Scientist: The target is a cytochrome P460 domain-containing protein from a Planctomycetota bacterium, and the binder is a nanobody, numbered sequentially.

Target: MSEAVKVEMEIPDIEKMAHELWNKMQSENYHVNWKMWPGKEACYEGKEPHGAFLTTYVNTAAHEVIMQKKEKMPPGAIIIKENYMPDKNIASITVMHKIEGFAPDAFDWFWVKFAPNGKVMTEEKDGKTITLAGKVAGCIECHGKQTSNDYIFTSPLKLEHMY

Starting binder: EVQLQASGGGLVQPGGSLRLSCAASGISIRVLAMSWYRQAPGKQREVVATIRTNDYIYYQDSVEGRFTISRDMAKNTVYLQMNSLKPEDTAVYFCNAARRGPRLNQYWGQGTQVTVSS

Modelled complex:
């Protein structure tokens, strides 16, 4: 019997990855040190399933793609969306992190939804508790409508010509 | 001009308490995001706690439940109440203030040493 047949595939420790991402965001004080998405002000109006208002922050790698219209986010890009209730309190923090090789079928995006205190949120679906970190099917299904824009709804990442 | 004056450090036994203060001048803390950072020898500076203008508060996991960040608007001062101190809390603590606008401005206070040792 081959050892390869009995070996479980190396599965990323999703909770460790989410925790490390949270700590990076907080240690860098992202809400003051990272750029906001160009053209999107703080607390701009959101859409379902996100909050009533949003603020979107991006690290340097992501910001360069947006400004230069490079069409795809490189490995290391991080996009943070703070989702607010109508009263402007934070309801959740959703993050997209491009991790080389993480999800080849879904453009290598690592998804996570944090509660305001940094715990990874869960949801109940069909009697199962689903952790909202990693290859999150709901995120992928919705954002997969934007395959021509690297799974991103916020604004076009490519230069568009007028006809 | 904005200035931050941090104070309240010292030597304390494990399980003890300290209160750090950060008095701001030149601008109201009401319009600033205020943070406490710390840096232990040989380690990177890390955020300990933040209080934002919308009253959102963040605590690092290792201090949550033990440390409390708060503001006194009348004194234009931010505090870090540190309870149940552990040797791992030994570091230089820094006050930080930031405000978003047409130009992002960030200000640092001088460090204050906290040493937790028997």
């Amino acid at each position: 019997m081959s050892e390869a047949v009995k070996v479980e595939m190396e599965i990323p420790d999703i909770e460790k990855m989410a925790h490390e991402l949270w700590n990076k965001m907080q240690s860098e004080n992202y809400h003051v040190n990272w750029k906001m998405w160009p053209g999107k002000e703080a607390c701009y109006e959101g859409k379902e399933p996100h909050g009533a208002f949003l603020t979107t922050y991006v690290n340097t790698a992501a910001h360069e793609v947006i400004m230069q219209k490079k069409e795809k986010m490189p490995p290391g890009a991080i996009i943070i969306k703070e989702n607010y209730m109508p009263d402007k309190n934070i309801a959740s923090i959703t993050v997209m992190h491009k991790i080389e090789g993480f999800a080849p079928d879904a453009f290598d995006w690592f998804w996570v939804k944090f509660a305001p205190n940094g715990k990874v949120m869960t949801e109940e679906k069909d009697g199962k508790t689903i952790t909202l970190a990693g290859k999150v099917a709901g995120c992928i299904e919705c954002h997969g409508k934007q395959t021509s824009n690297d799974y991103i709804f916020t604004s076009p990442l490519k230069l568009e010509h007028m006809y | 001009e904005v200035q931050l004056q941090a104070s309240g450090g010292g030597l304390v036994q494990p399980g003890g308490s300290l209160r750090l203060s950060c008095a701001a001048s030149g601008i109201s803390i009401r319009v600033l995001a205020m943070s406490w950072y710390r840096q232990a020898p040989g380690k990177q500076r890390e955020v300990v706690a933040t209080i934002r203008t919308n009253d959102y508060i963040y605590y690092q996991d290792s201090v949550e439940g033990r440390f409390t960040i708060s503001r006194d608007m009348a004194k234009n001062t931010v505090y870090l109440q540190m309870n149940s101190l552990k040797p791992e809390d030994t570091a230089v603590y820094f006050c930080n203030a930031a405000r978003r606008g047409p130009r992002l401005n960030q200000y640092w206070g001088q460090g204050t040493q906290v040493t937790v040792s028997s």

Where is the site?

Colleague: Mainly on the target's helical stretch from His19 to Asn33, with Glu82, Ile90 and Pro116 nearby. The structures are computed, so every binding effect is a prediction rather than a measurement.

Scientist: With Arg52Leu and Tyr56Phe in CDR2, how would the binder fare?

Colleague: Likely far worse, with no reliable pose. Arg52 packs against target His31 and forms a salt bridge with Glu82, while Tyr56 hydrogen-bonds to target Pro116's backbone. The swaps remove a charge and a hydroxyl, and either could matter.

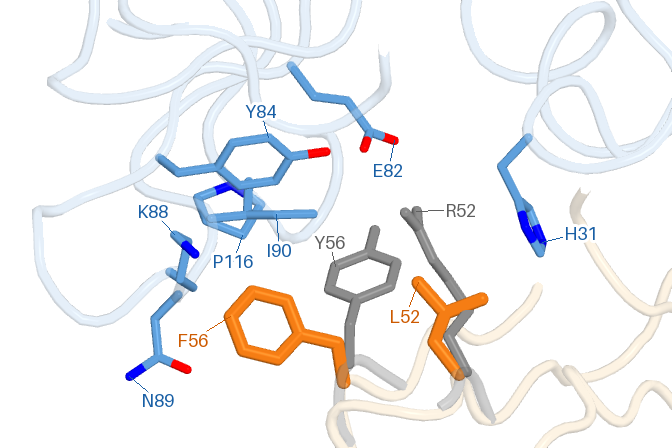
Arg52Leu and Tyr56Phe on the earlier pose near target His31, Glu82 and Pro116, with old side chains gray, new ones orange and target residues blue. Dashes in these pictures mark polar contacts in a single prediction; the discussion ignores those that don't recur across predictions.

Scientist: Does Thr50Val with Arg52Gly gain or lose affinity?

Colleague: It is predicted to lose heavily, again without a dependable pose. Thr50 only grazes target Asn29 and His31, so I suspect the loss of Arg52's side chain.

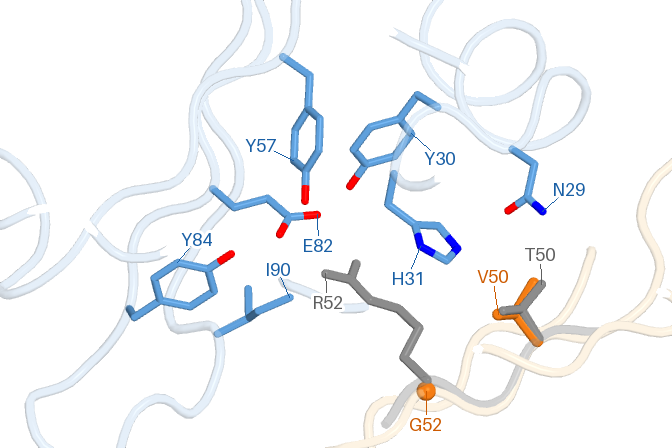
Thr50Val and Arg52Gly on the earlier pose near target Asn29, His31 and Glu82.

Scientist: Which way does binding move with Ser35Glu and Tyr56Lys?

Colleague: Sharply downward in the model, with the pose uncertain. Glutamate adds bulk and charge in CDR1 beside target Asn29, and lysine replaces a ring resting on target Ile90 and Pro116.

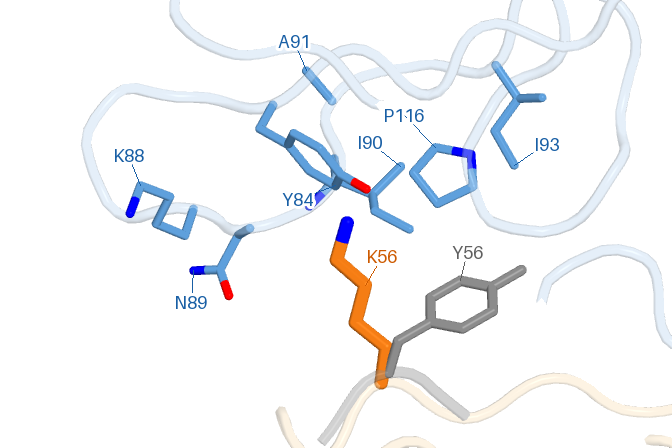
Tyr56Lys on the earlier pose near target Ile90 and Pro116.

Scientist: Arg52Lys with Ala98Gln: keep or toss?

Colleague: Toss; predicted binding is far worse, and no clear pose emerges. Lysine keeps the charge but lacks arginine's flat, hydrogen-bonding tip. Glutamine might also crowd target Val32, which CDR3's Ala98 touches.

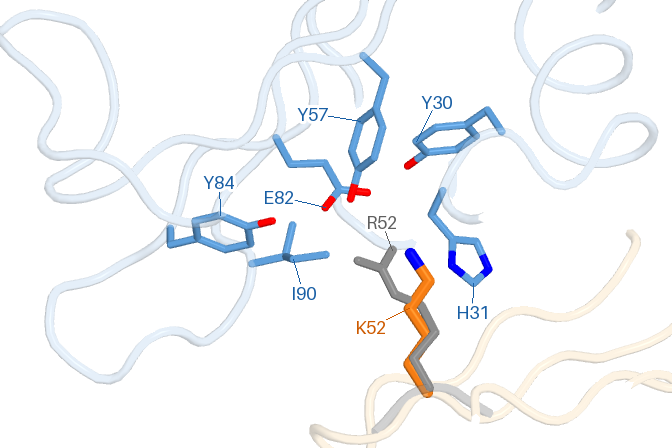
Arg52Lys on the earlier pose near target His31 and Glu82.

Scientist: Up, down or flat for Thr50Leu and Arg100Phe?

Colleague: Far down, as modelled, with no trustworthy pose. CDR3's Arg100 hydrogen-bonds to the backbone of target His31 and Trp34, which a phenyl ring cannot do, and leucine enlarges position 50. Neither swap is isolated.

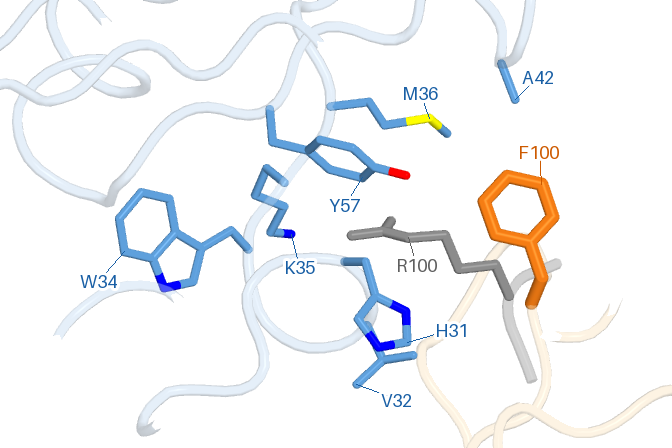
Arg100Phe on the earlier pose near target His31, Val32 and Trp34.

Scientist: How would Ala33Ser, Tyr58Trp, Arg103Gly and Leu104Gly fare?

Colleague: Likely better, so this becomes the baseline. Ser33's hydroxyl adds a hydrogen bond to target His31. Tyr58 lay against target Trp22 and Gln26; the larger tryptophan covers Asn23, Gln26 and Ser27 and bonds to Asn23. Framework Asp61 also reaches target His19 and Asn23. Together these may outweigh losing Leu104's contact with target Val32 and Tyr56's bond to Pro116.

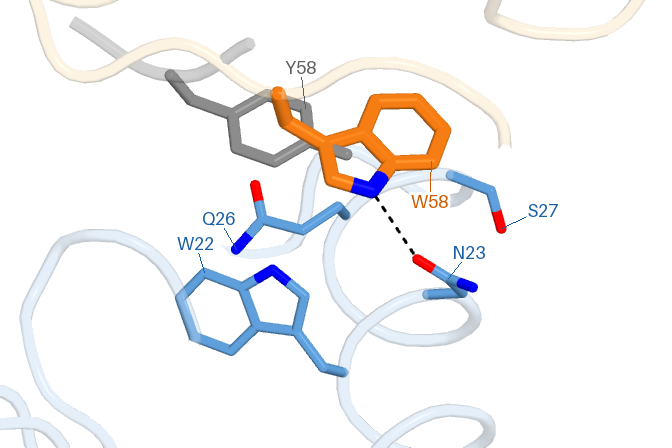
Tyr58Trp beside target Trp22, Asn23, Gln26 and Ser27.

Scientist: Does Arg100Pro with Pro102Gly gain or lose affinity?

Colleague: It gains predicted affinity, and both swaps carry forward. Arg100's hydrogen bonds give way to proline packing on target His31. CDR3 now binds backbone to backbone, Gly101 with target His31 and Gly102 with Val32 and Trp34. Glycine supplies flexibility and the amide hydrogen that Pro102 lacked, which plausibly allows this.

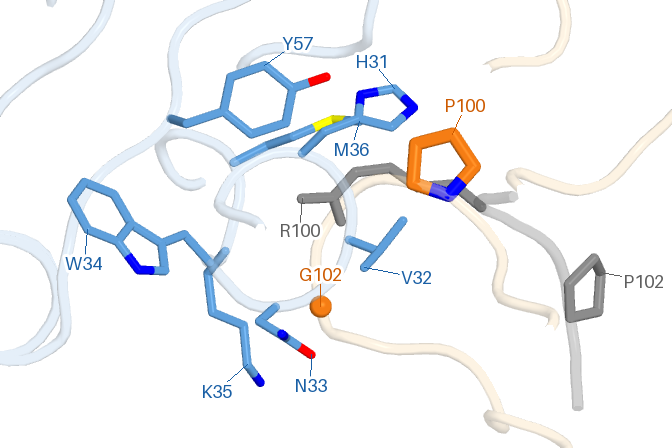
Arg100Pro and Pro102Gly beside target His31, Val32 and Trp34.

Scientist: Where does binding go with Ser35Gly and Gly102Tyr?

Colleague: Steeply downward, by prediction. Ser35's hydrogen bond to target Asn29 disappears. Tyr102 packs against target Trp34 and Lys35 but forfeits glycine's backbone bonds. Binder Arg52 and Pro100 also lose contacts with target His31.

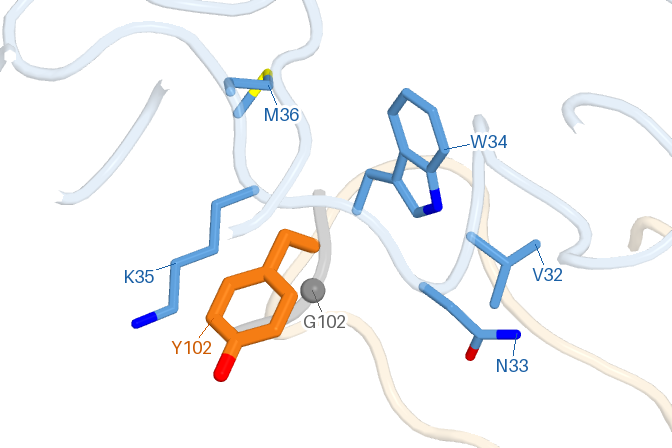
Gly102Tyr beside target Val32, Trp34 and Lys35.

Scientist: Keep or toss Trp58Phe with Gly102Pro?

Colleague: Toss; modelled binding worsens greatly. Phenylalanine still meets target Gln26, but Pro102 trades the backbone bonds for a contact with target Met36. That points toward the proline, without proving it.

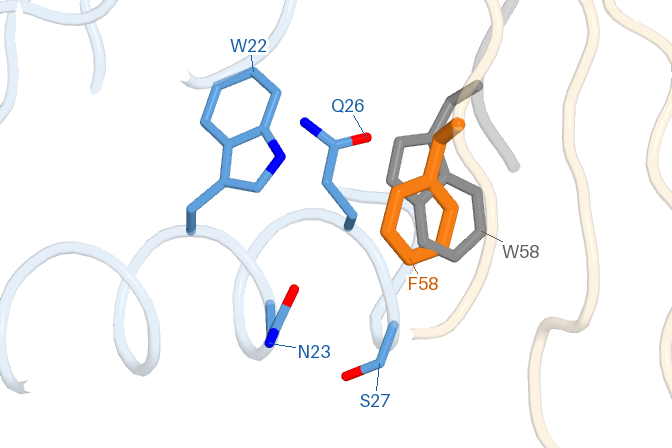
Trp58Phe beside target Asn23, Gln26 and Ser27.

Scientist: Ser33Glu and Gly102Val: up, down or flat?

Colleague: Far down in the prediction. Glu33 bonds to target His31, yet Val102 makes no lasting contact, and Arg52 and Pro100 again lose contacts with His31. Perhaps a side chain at 102 unsettles the loop.

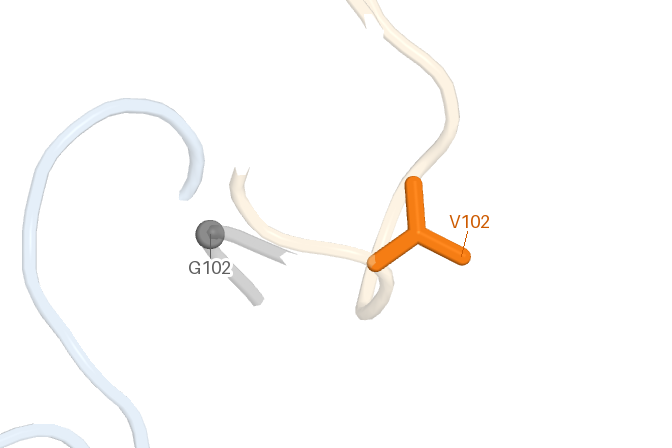
Gly102Val, with the old binder laid onto the new pose and no target residue close enough to draw.

Scientist: How would the binder do with Trp58Tyr and Pro100Arg?

Colleague: Likely on par, so the baseline stays. Either ring packs against target Gln26. Arg100 leaves target His31 for Ala42 and a hydrogen bond to Thr55, possibly an even trade. Both positions seem to allow some choice with Gly102 in place.

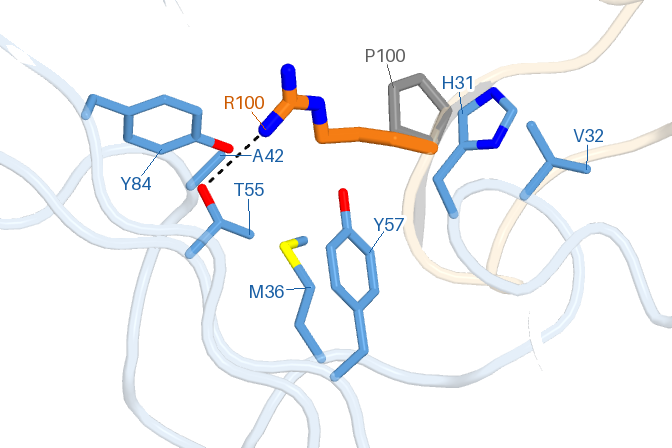
Pro100Arg near target His31, Ala42 and Thr55.

Scientist: Does affinity rise or fall with Ser35Thr, Arg52Asn, Tyr56Phe and Arg99Ile?

Colleague: The computed affinity falls a long way. Thr35 keeps the bond to target Asn29, and Arg99 had little contact to lose. But the short, neutral Asn52 loses the salt bridge to target Glu82 and hardly reaches His31. Phe56 retains its packing but drops the bond to target Pro116. I suspect position 52 most.

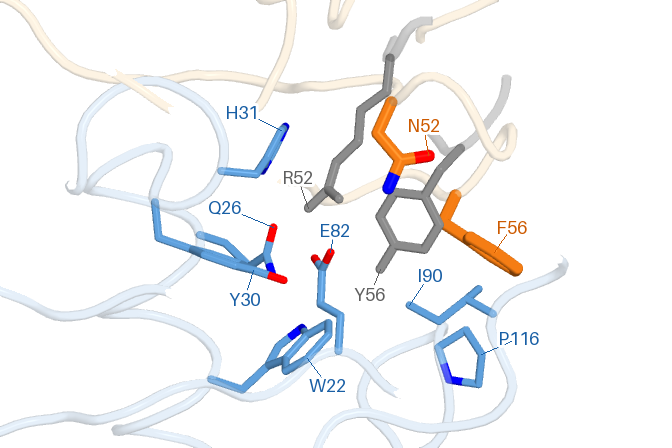
Arg52Asn and Tyr56Phe near target His31, Glu82, Ile90 and Pro116.

Scientist: Which direction for Ser33Asp, Thr50Ser, Trp58Tyr and Ala98Thr?

Colleague: Strongly downward, as predicted, with no settled pose. Tyr58 was tolerated earlier, so suspicion falls on the others, such as the new charge near target His31 or the branched side chain against target Val32.

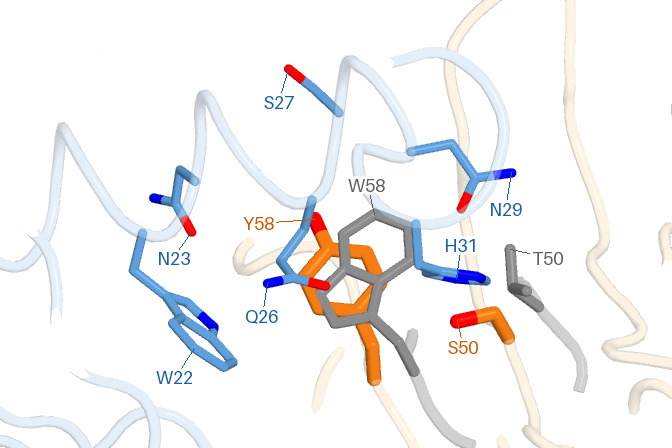
Trp58Tyr and Thr50Ser near target Gln26, Asn29 and His31.

Scientist: Ser33Gln, Ser35Thr, Trp58Ala and Gly102Tyr: keep or toss?

Colleague: Toss; expected binding is much worse and the pose is unreliable. Alanine removes the ring against target Gln26, and tyrosine replaces the glycine that bonded to the target's backbone. The step cannot separate these effects.

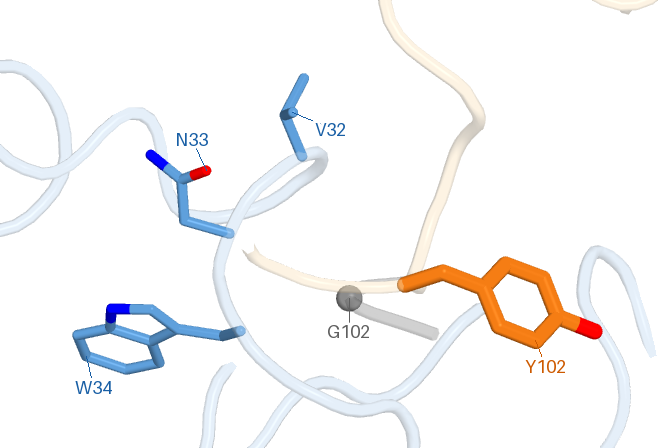
Gly102Tyr near target Val32, Asn33 and Trp34.

Scientist: Up, down or flat with Val31Thr in CDR1 and Thr53Ser in CDR2?

Colleague: Up in the model, making this the baseline. Neither position touches the target consistently, before or after, so contacts don't explain the gain.

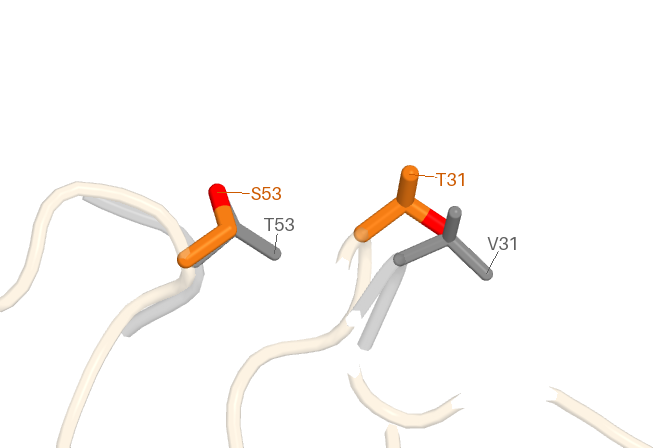
Val31Thr and Thr53Ser, with no target residue close enough to draw.

Scientist: And how would Asn54Lys with Tyr59Asn fare?

Colleague: Likely better, and both stay. Asn54 only brushed target Lys88, and neither new side chain holds a contact, so the effect seems indirect. Binder Asp55 gains a backbone bond with target Asn117, and Tyr56 gains packing on target Trp22 and a bond to Gln26. Hydrogen bonds to target Asn29, Tyr30 and Pro116 are lost.

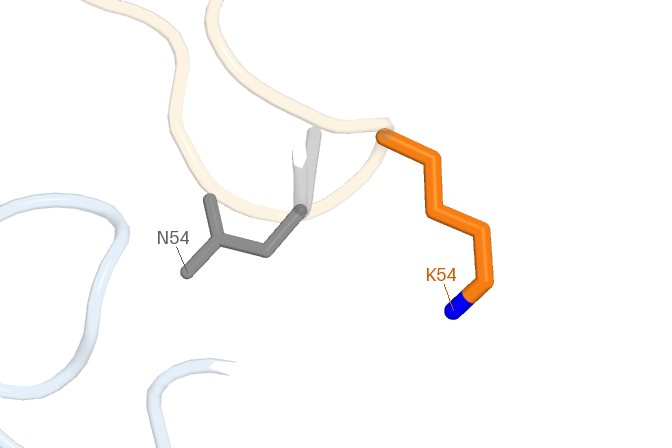
Asn54Lys, with the old binder laid onto the new pose and no target residue close enough to draw.

Scientist: Which design is best overall?

Colleague: That one, which has a confident modelled interface and is predicted to bind far better than the start.

Final binder: EVQLQASGGGLVQPGGSLRLSCAASGISIRTLSMSWYRQAPGKQREVVATIRSKDYIWNQDSVEGRFTISRDMAKNTVYLQMNSLKPEDTAVYFCNAARPGGGGNQYWGQGTQVTVSS

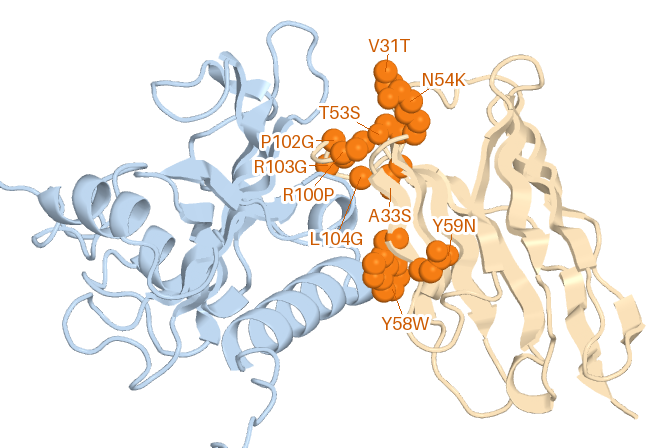
The final complex, with the target pale blue, the binder pale orange and changed side chains as orange spheres.

Scientist: So what does this target want?

Colleague: The predictions favor surrounding target His31 with the binder's Ser33, Pro100 and Arg52, whose long, charged side chain also pairs with target Glu82. They favor tyrosine at binder position 56, its ring against target Trp22, Ile90 and Pro116 and its hydroxyl free to hydrogen-bond. Position 58 suits tryptophan or tyrosine against target Gln26, while Asp61 bonds to target His19 and Asn23. In CDR3, they favor a small Ala98 against target Val32, Gly101 bonding to the target's backbone, and glycine at 102.

Avoid replacing Arg52, Tyr56 or Gly102, or enlarging Ser33. Every such step brings a large predicted loss, though each includes other swaps that may share the blame.